The target is a TonB C-terminal domain-containing protein from Rhodobacterales.

Target sequence: MQEQAAGSSRQQAKGDGGADAATTGDTKRTASLKNRWGAAIISRIERQKRPPRGGGEGTVRLHLTVSTQGRLMTVSITRSSGNAKVDQAAVAAVKRARVPRAPKALAPGSYSFTFRTTFTG

Starting minibinder sequence: MDLDEISFLYNHIYNEVRKRRAKGMSKEEILAEVIPAARRYVLRQLGEDPSDEVVEWAKEVLRQLLA

Predicted complex (target, then binder):
Amino acid sequence: MQEQAAGSSRQQAKGDGGADAATTGDTKRTASLKNRWGAAIISRIERQKRPPRGGGEGTVRLHLTVSTQGRLMTVSITRSSGNAKVDQAAVAAVKRARVPRAPKALAPGSYSFTFRTTFTG
Amino acid sequence: MDLDEISFLYNHIYNEVRKRRAKGMSKEEILAEVIPAARRYVLRQLGEDPSDEVVEWAKEVLRQLLA
């Protein structure tokens, strides 16, 4: 339950109306940019998926940390599919993907993404 | 649009494109059929129509797959 934060209006300390209110960098736009970047990351990973050897199906939940420069920092499984070959295929797809750079309007750094992916045998 | 659902939607779009390419359909025909199919998939899976953002993302995925 540690990741229910983010995307709230808690970003008052950053980019409140004083510094750059005329730009497109409000809290809702930042969350939208991160989500769009996440969707692009997922599409790259999905393109790299290969069927696991010997078949198999299942859903794997993954956690990634990605730099705004387009570098995969970490990947881990937060929920196993129950099939080691499916799990291995999911991690391999992440590692083979060429993660895109973040939109320039997103503050530089590293961001976390969690999503599920399904292999259908 | 939840990132979990993005992954599932991508896989659906990918399969729908592959099926239609195997039938020899043109890129324009595939685009015309797969976007409505993606909308129906989202409605069926999530109980609501996809947002404009999801539709635009699906169109971009299709453009990449059909390029």
């Amino acid at each position: 339950m540690q990741e229910q934060a983010a995307g709230s209006s808690r970003q008052q300390a950053k980019g409140d109306g004083g510094a750059d209110a005329a730009t497109t960098g409000d809290t809702k736009r930042t969350a939208s940019l991160k989500n769009r970047w996440g969707a692009a990351i997922i599409s790259r990973i999905e393109r790299q998926k290969r069927p696991p050897r010997g078949g198999g199906e299942g859903t794997v939940r993954l956690h990634l940390t990605v730099s705004t420069q387009g570098r995969l920092m970490t990947v881990s499984i937060t929920r196993s599919s129950g099939n080691a070959k499916v799990d291995q295929a999911a991690v391999a797809a992440v590692k083979r993907a060429r993660v895109p750079r973040a939109p320039k309007a997103l503050a530089p750094g590293s961001y976390s993404f969690t999503f599920r992916t399904t292999f259908t045998g | 649009m939840d990132l979990d659902e993005i992954s599932f939607l991508y896989n659906h779009i990918y399969n729908e494109v592959r099926k239609r390419r195997a039938k020899g359909m043109s890129k324009e025909e595939i685009l015309a059929e797969v976007i409505p199919a993606a909308r129906r998939y989202v409605l069926r899976q999530l109980g609501e129509d996809p947002s404009d953002e999801v539709v635009e993302w699906a169109k971009e995925v299709l453009r990449q797959l059909l390029a």

All structures and binding changes described here are computed predictions for each mutant, not measurements.

## Mutant 1: p.Ser7Asp

If p.Ser7Asp is applied to the binder, predicted binding falls sharply. Ser7, in helix 1, hydrogen-bonds to target Glu46 and the backbone of target Arg116, whereas the mutant cannot be placed reliably. Aspartate probably suffers from losing the hydroxyl donor and bringing negative charge beside Glu46.

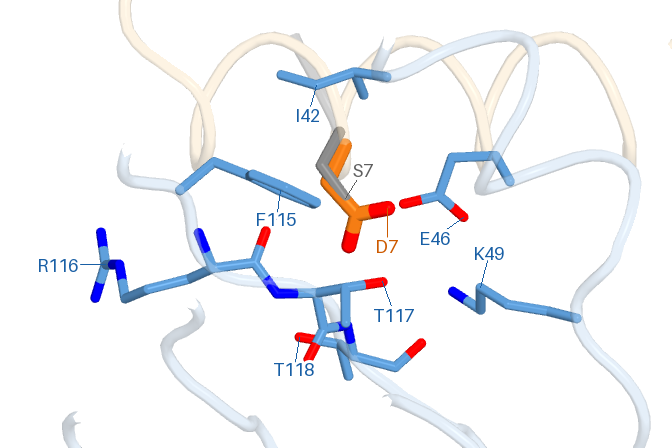
p.Ser7Asp overlaid on the parent's pose, with the old side chain gray, the new one orange and target residues, including Glu46 and Arg116, blue. These views use one predicted model apiece and draw its polar contacts as dashes; only those that persist from model to model count as bonds in the text.

## Mutant 2: p.Leu3Trp

Here p.Leu3Trp is examined, and it diminishes modelled binding. Leu3, in helix 1, rests against target Gly38, Ile42 and Phe113. With tryptophan, no dependable binding arrangement emerges, suggesting that the indole is too bulky for this hydrophobic patch.

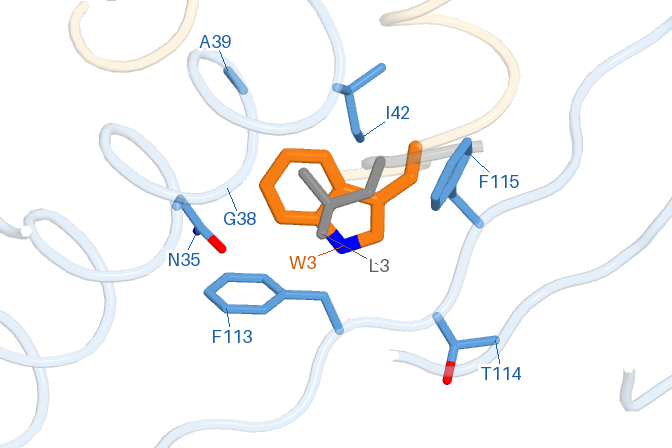
p.Leu3Trp beside target Gly38, Ile42 and Phe113.

## Mutant 3: p.Gln64Pro

p.Gln64Pro appears to impair predicted binding. Gln64, in helix 3, only grazes target Arg47, yet the mutant's placement becomes uncertain. Proline lacks the backbone hydrogen-bond donor that a helix uses, so the cost may lie in distorting the binder.

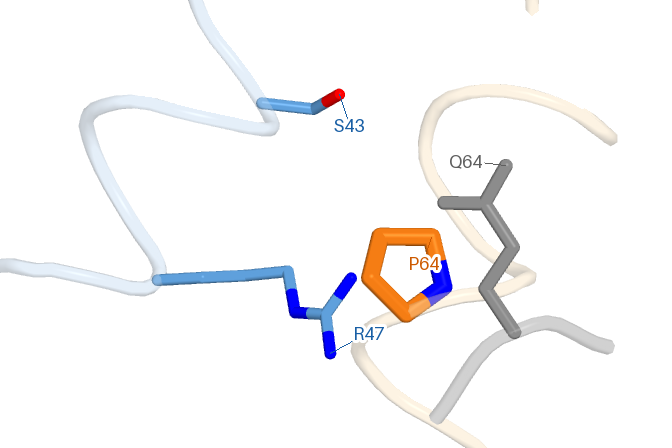
p.Gln64Pro near target Ser43 and Arg47.

## Mutant 4: p.Leu3Ser

Under p.Leu3Ser, computed affinity moves steeply downward. Leucine's packing against target Gly38, Ile42 and Phe113 gives way to a poorly defined complex. Serine is presumably too small and polar to cover this surface.

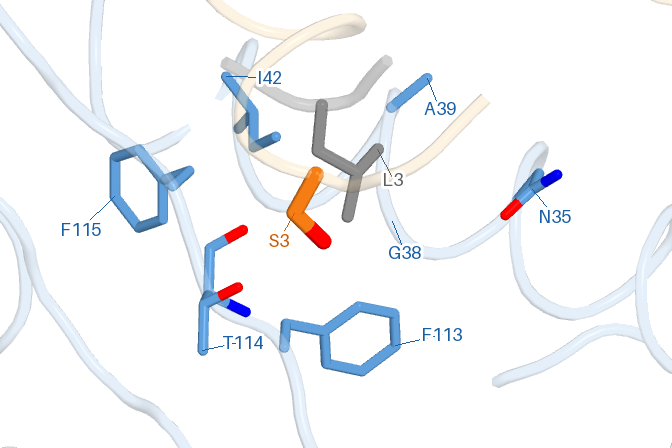
p.Leu3Ser with target Gly38, Ile42 and Phe113.

## Mutant 5: p.Leu3Tyr

p.Leu3Tyr is likely a setback for predicted binding, though a smaller one than serine. The mutant has no trustworthy position on the target. Like tryptophan, tyrosine offers nonpolar surface, but its flat ring may fit target Gly38, Ile42 and Phe113 less well than leucine does.

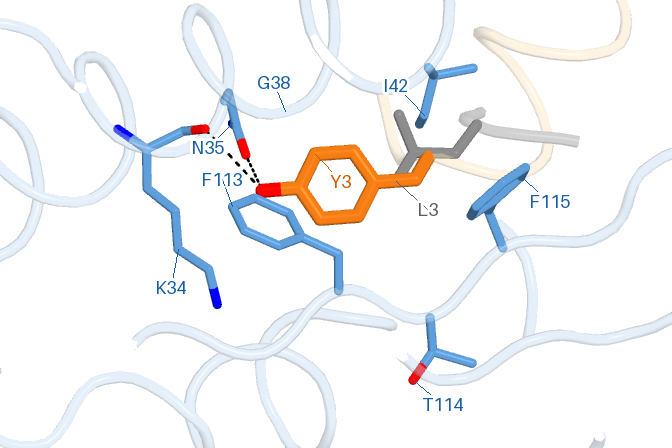
p.Leu3Tyr near target Gly38, Ile42 and Phe113.

## Mutant 6: p.Asn11Gln

p.Asn11Gln is predicted to strengthen binding. Asn11, in helix 1, makes no consistent contact with the target, while Gln11 hydrogen-bonds to target Glu46. The extra methylene plausibly brings the same amide chemistry within reach of the carboxylate. This mutant becomes the parent sequence.

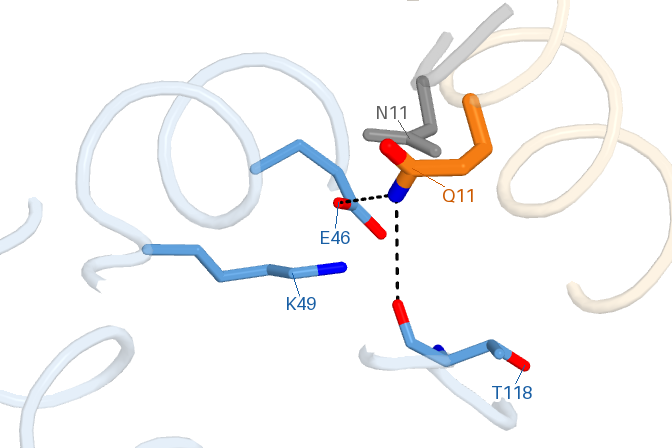
p.Asn11Gln beside target Glu46, Lys49 and Thr118.

## Mutant 7: p.Leu3Val

If the binder takes p.Leu3Val, binding is expected to drop substantially. Leucine's fit against target Gly38, Ile42 and Phe113 is not replaced by any reliable arrangement. Valine is hydrophobic too, so its shorter reach or the lower helix propensity of its beta-branched side chain may be responsible.

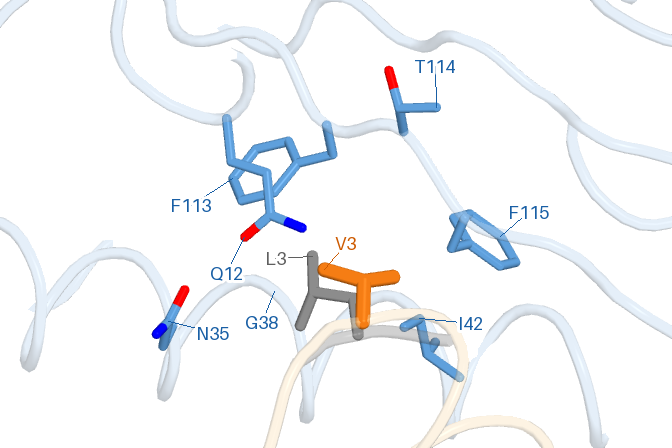
p.Leu3Val overlaid on the parent's pose, with target Gly38, Ile42 and Phe113.

## Mutant 8: p.Tyr14Arg

Here the mutation is p.Tyr14Arg, and predicted binding is enhanced by it. Tyr14, in helix 1, has no stable partner on the target. Arg14 forms a salt bridge with target Glu46 and hydrogen-bonds to its backbone, which seems to outweigh the nearby positive charge of target Lys49. The mutation joins Gln11 in the parent sequence.

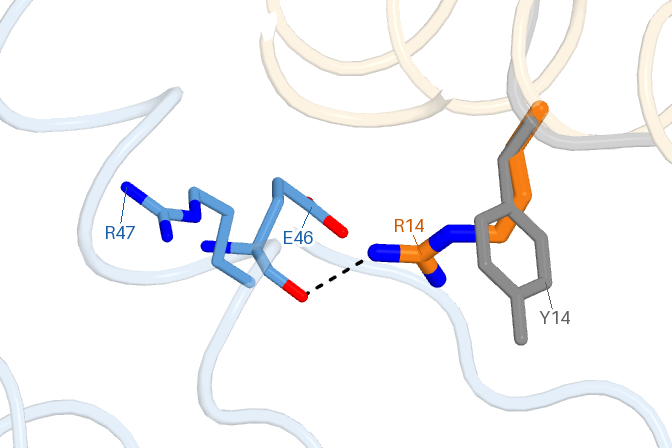
p.Tyr14Arg beside target Glu46 and Arg47.

## Mutant 9: p.Asp2Asn

p.Asp2Asn appears to improve computed binding. In the binder's N-terminal loop, Asp2 brushes target Gly7, and Asn2 makes similarly faint contact with target Asn35. The mutation removes a negative charge, but these contacts do not explain the gain. Asn2 is carried forward.

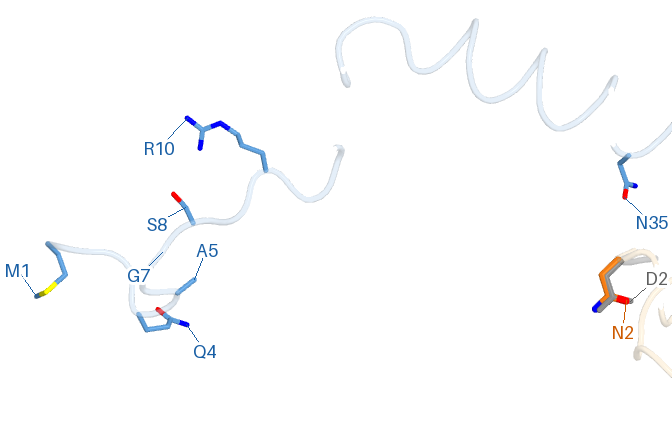
p.Asp2Asn with target Gly7, Arg10 and Asn35.

## Mutant 10: p.Met1Tyr

Under p.Met1Tyr, predicted affinity moves far downward. Met1, in the N-terminal loop, hydrogen-bonds through its backbone to target Asn35. Tyr1 keeps that bond, adds a hydrogen bond to the Asn35 backbone and lies against that residue.

In helix 3, however, binder Glu53 and Gln64 lose their packing against target Arg36 and Arg47, respectively. The ring may gain its local contacts by shifting the binder at the expense of the wider interface.

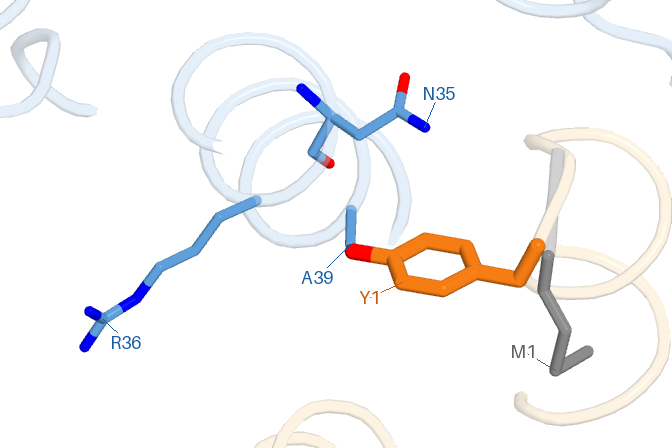
p.Met1Tyr near target Asn35, Arg36 and Ala39.

## Mutant 11: p.Ile6Glu

p.Ile6Glu is likely a major setback for modelled binding. Ile6, in helix 1, sits against Ala39 and Ile42 on the target's helix, and with glutamate the binding mode becomes uncertain. The probable cost is burying a charge against nonpolar side chains that cannot compensate for it.

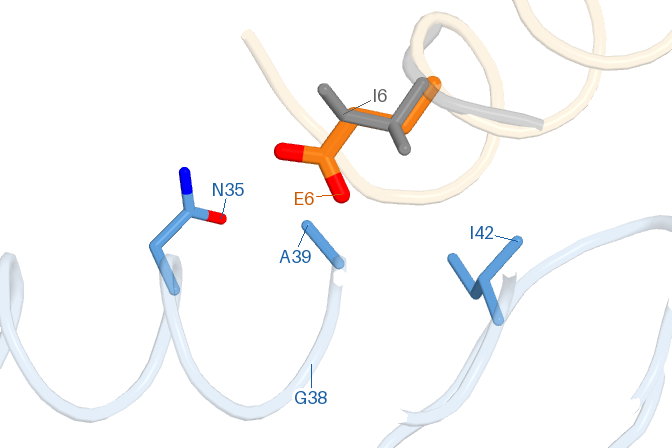
p.Ile6Glu overlaid on the parent's pose, with target Ala39 and Ile42.

## Mutant 12: p.Phe8Asp

p.Phe8Asp is computed to strengthen binding. Phe8, in helix 1, leans on target Arg116, whereas Asp8 forms a salt bridge with it. Binder Asp4 also gains a salt bridge to target Arg61. These basic strand residues seem better served by a complementary charge than by an aromatic ring. Asp8 enters the parent sequence.

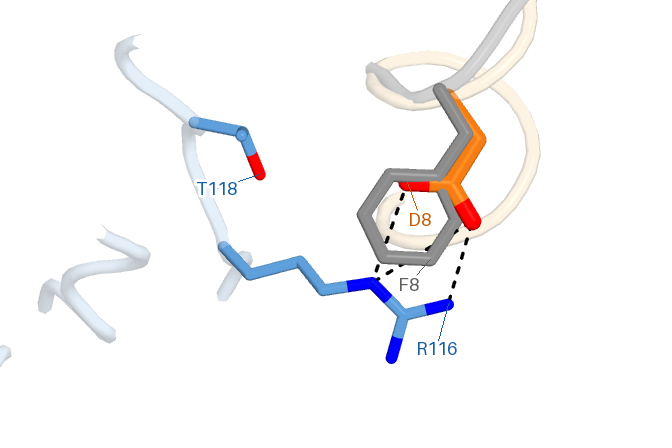
p.Phe8Asp beside target Arg116 and Thr118.

## Mutant 13: p.Leu3Pro

If p.Leu3Pro is applied, predicted binding goes down markedly. Where leucine nestles against target Gly38, Ile42 and Phe113, proline only skims Ile42, Thr114 and Phe115. Binder Met1 loses its hydrogen bond to target Asn35, and binder Ser7 trades packing against target Ile42 for a hydrogen bond to Glu46. Proline's compact ring probably leaves the patch underfilled.

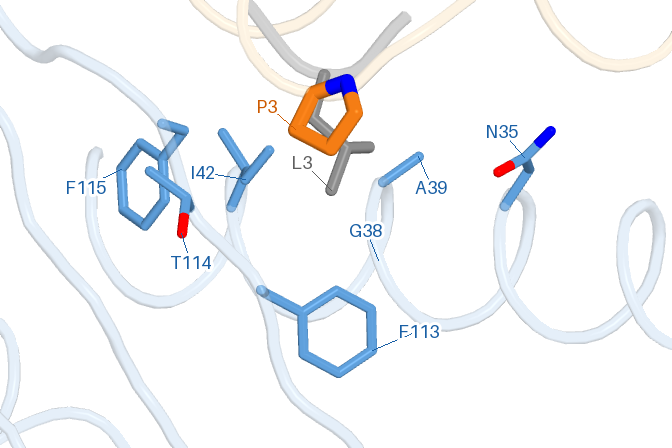
p.Leu3Pro with target Ile42, Phe113, Thr114 and Phe115.

## Mutant 14: p.Asp4Glu

Here p.Asp4Glu is examined, and modelled binding is greatly diminished. Either acid at this helix 1 position forms salt bridges with target Arg61 and Arg116 and lies against the latter. Glu4 adds packing against target Phe115 but loses aspartate's hydrogen bond to the Arg116 backbone.

Binder Ser7 also loses its packing against target Ile42, and binder Arg14 its hydrogen bond to the backbone of target Glu46. With charge conserved, the extra length seems to push helix 1 out of position.

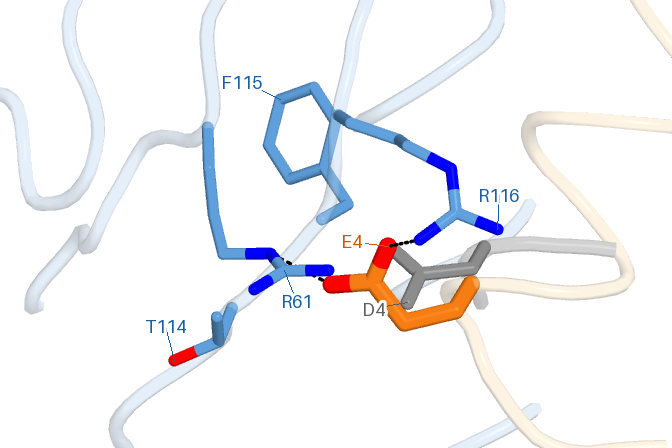
p.Asp4Glu beside target Arg61, Phe115 and Arg116.

## Mutant 15: p.Gln64Asp

p.Gln64Asp appears to have essentially no effect on predicted binding. In the current parent sequence, Gln64 rests against target Arg47. Asp64 keeps that contact and adds a salt bridge, whose benefit may be offset by desolvation or aspartate's low helix propensity. The parent sequence retains Gln64.

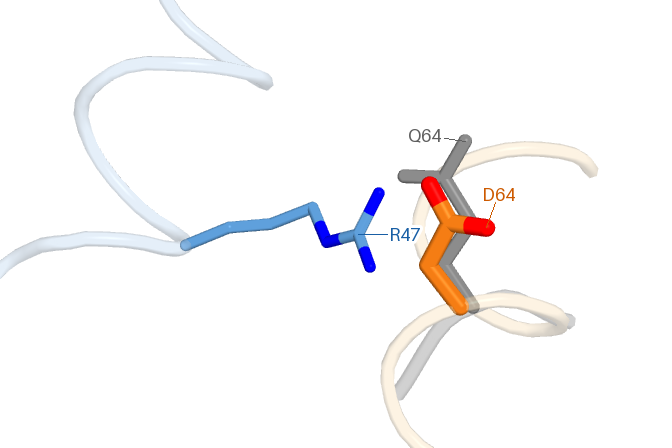
p.Gln64Asp beside target Arg47.

## Mutant 16: p.Leu3Lys

Under p.Leu3Lys, expected affinity moves sharply downward. Lysine still lies against target Ile42 and Phe113 but loses leucine's contact with Gly38. Binder Met1 and Arg14 lose their hydrogen bonds to target Asn35 and the Glu46 backbone, respectively, while binder Ser7 exchanges packing against target Ile42 for a hydrogen bond to Glu46. Lysine's methylenes may partly imitate leucine, but its charged tip probably suits this patch poorly.

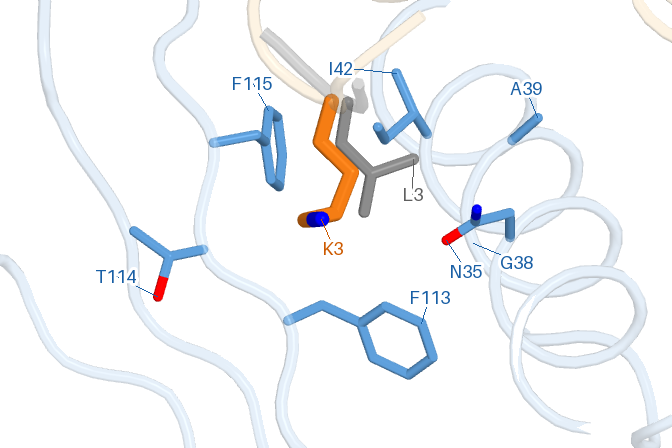
p.Leu3Lys with target Gly38, Ile42 and Phe113.

## The resulting design

The best design carries p.Asp2Asn, p.Phe8Asp, p.Asn11Gln and p.Tyr14Arg. Its predicted binding is far better than that of the starting sequence, and its interface is modelled with confidence.

Final sequence: MNLDEISDLYQHIRNEVRKRRAKGMSKEEILAEVIPAARRYVLRQLGEDPSDEVVEWAKEVLRQLLA

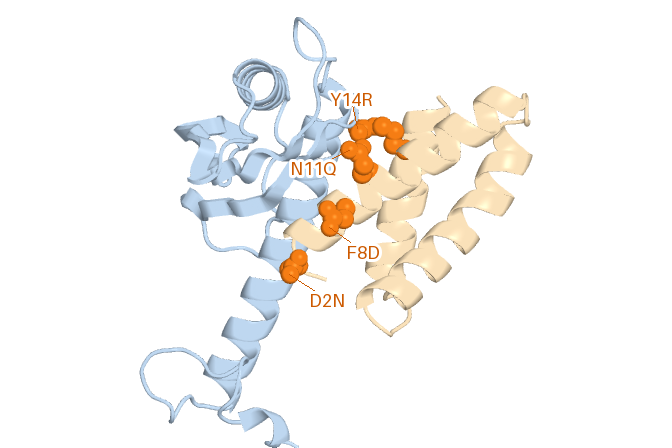
The whole final complex, with the target pale blue, the binder pale orange and side chains that differ from the start shown as orange spheres.

## What this target wants from a binder

The predictions favor a closely fitted hydrophobic center on helix 1, with binder Leu3 against target Gly38, Ile42 and Phe113, and binder Ile6 against target Ala39 and Ile42. Leucine outperforms every replacement tried at position 3: aromatic rings cost predicted binding, and smaller or charged residues cost much more. Position 6 is best kept nonpolar, although glutamate is the only alternative examined.

Around that center, the predictions favor polar side chains matched in charge and length. Binder Asp4 and Asp8 pair with target Arg116, and Asp4 also reaches target Arg61. Binder Asp4 and the small, neutral Ser7 hydrogen-bond to the target's backbone at Arg116. Toward target Glu46, long donors are preferred at binder positions 11 and 14, though only Arg14, and not Gln11, remains among the final design's main contacts. Asparagine is favored over aspartate at position 2 for unclear reasons.

On helix 3, binder Glu53 meets target Arg36 and binder Trp57 covers target Ala39 and Ser43, but neither is tested by mutation. Position 64 accepts glutamine or aspartate. The predictions argue against proline there, tyrosine at position 1, a longer acid at position 4 and negative charge at positions 6 or 7. They also favor checking the whole interface after each mutation, since an added local contact can come with losses elsewhere.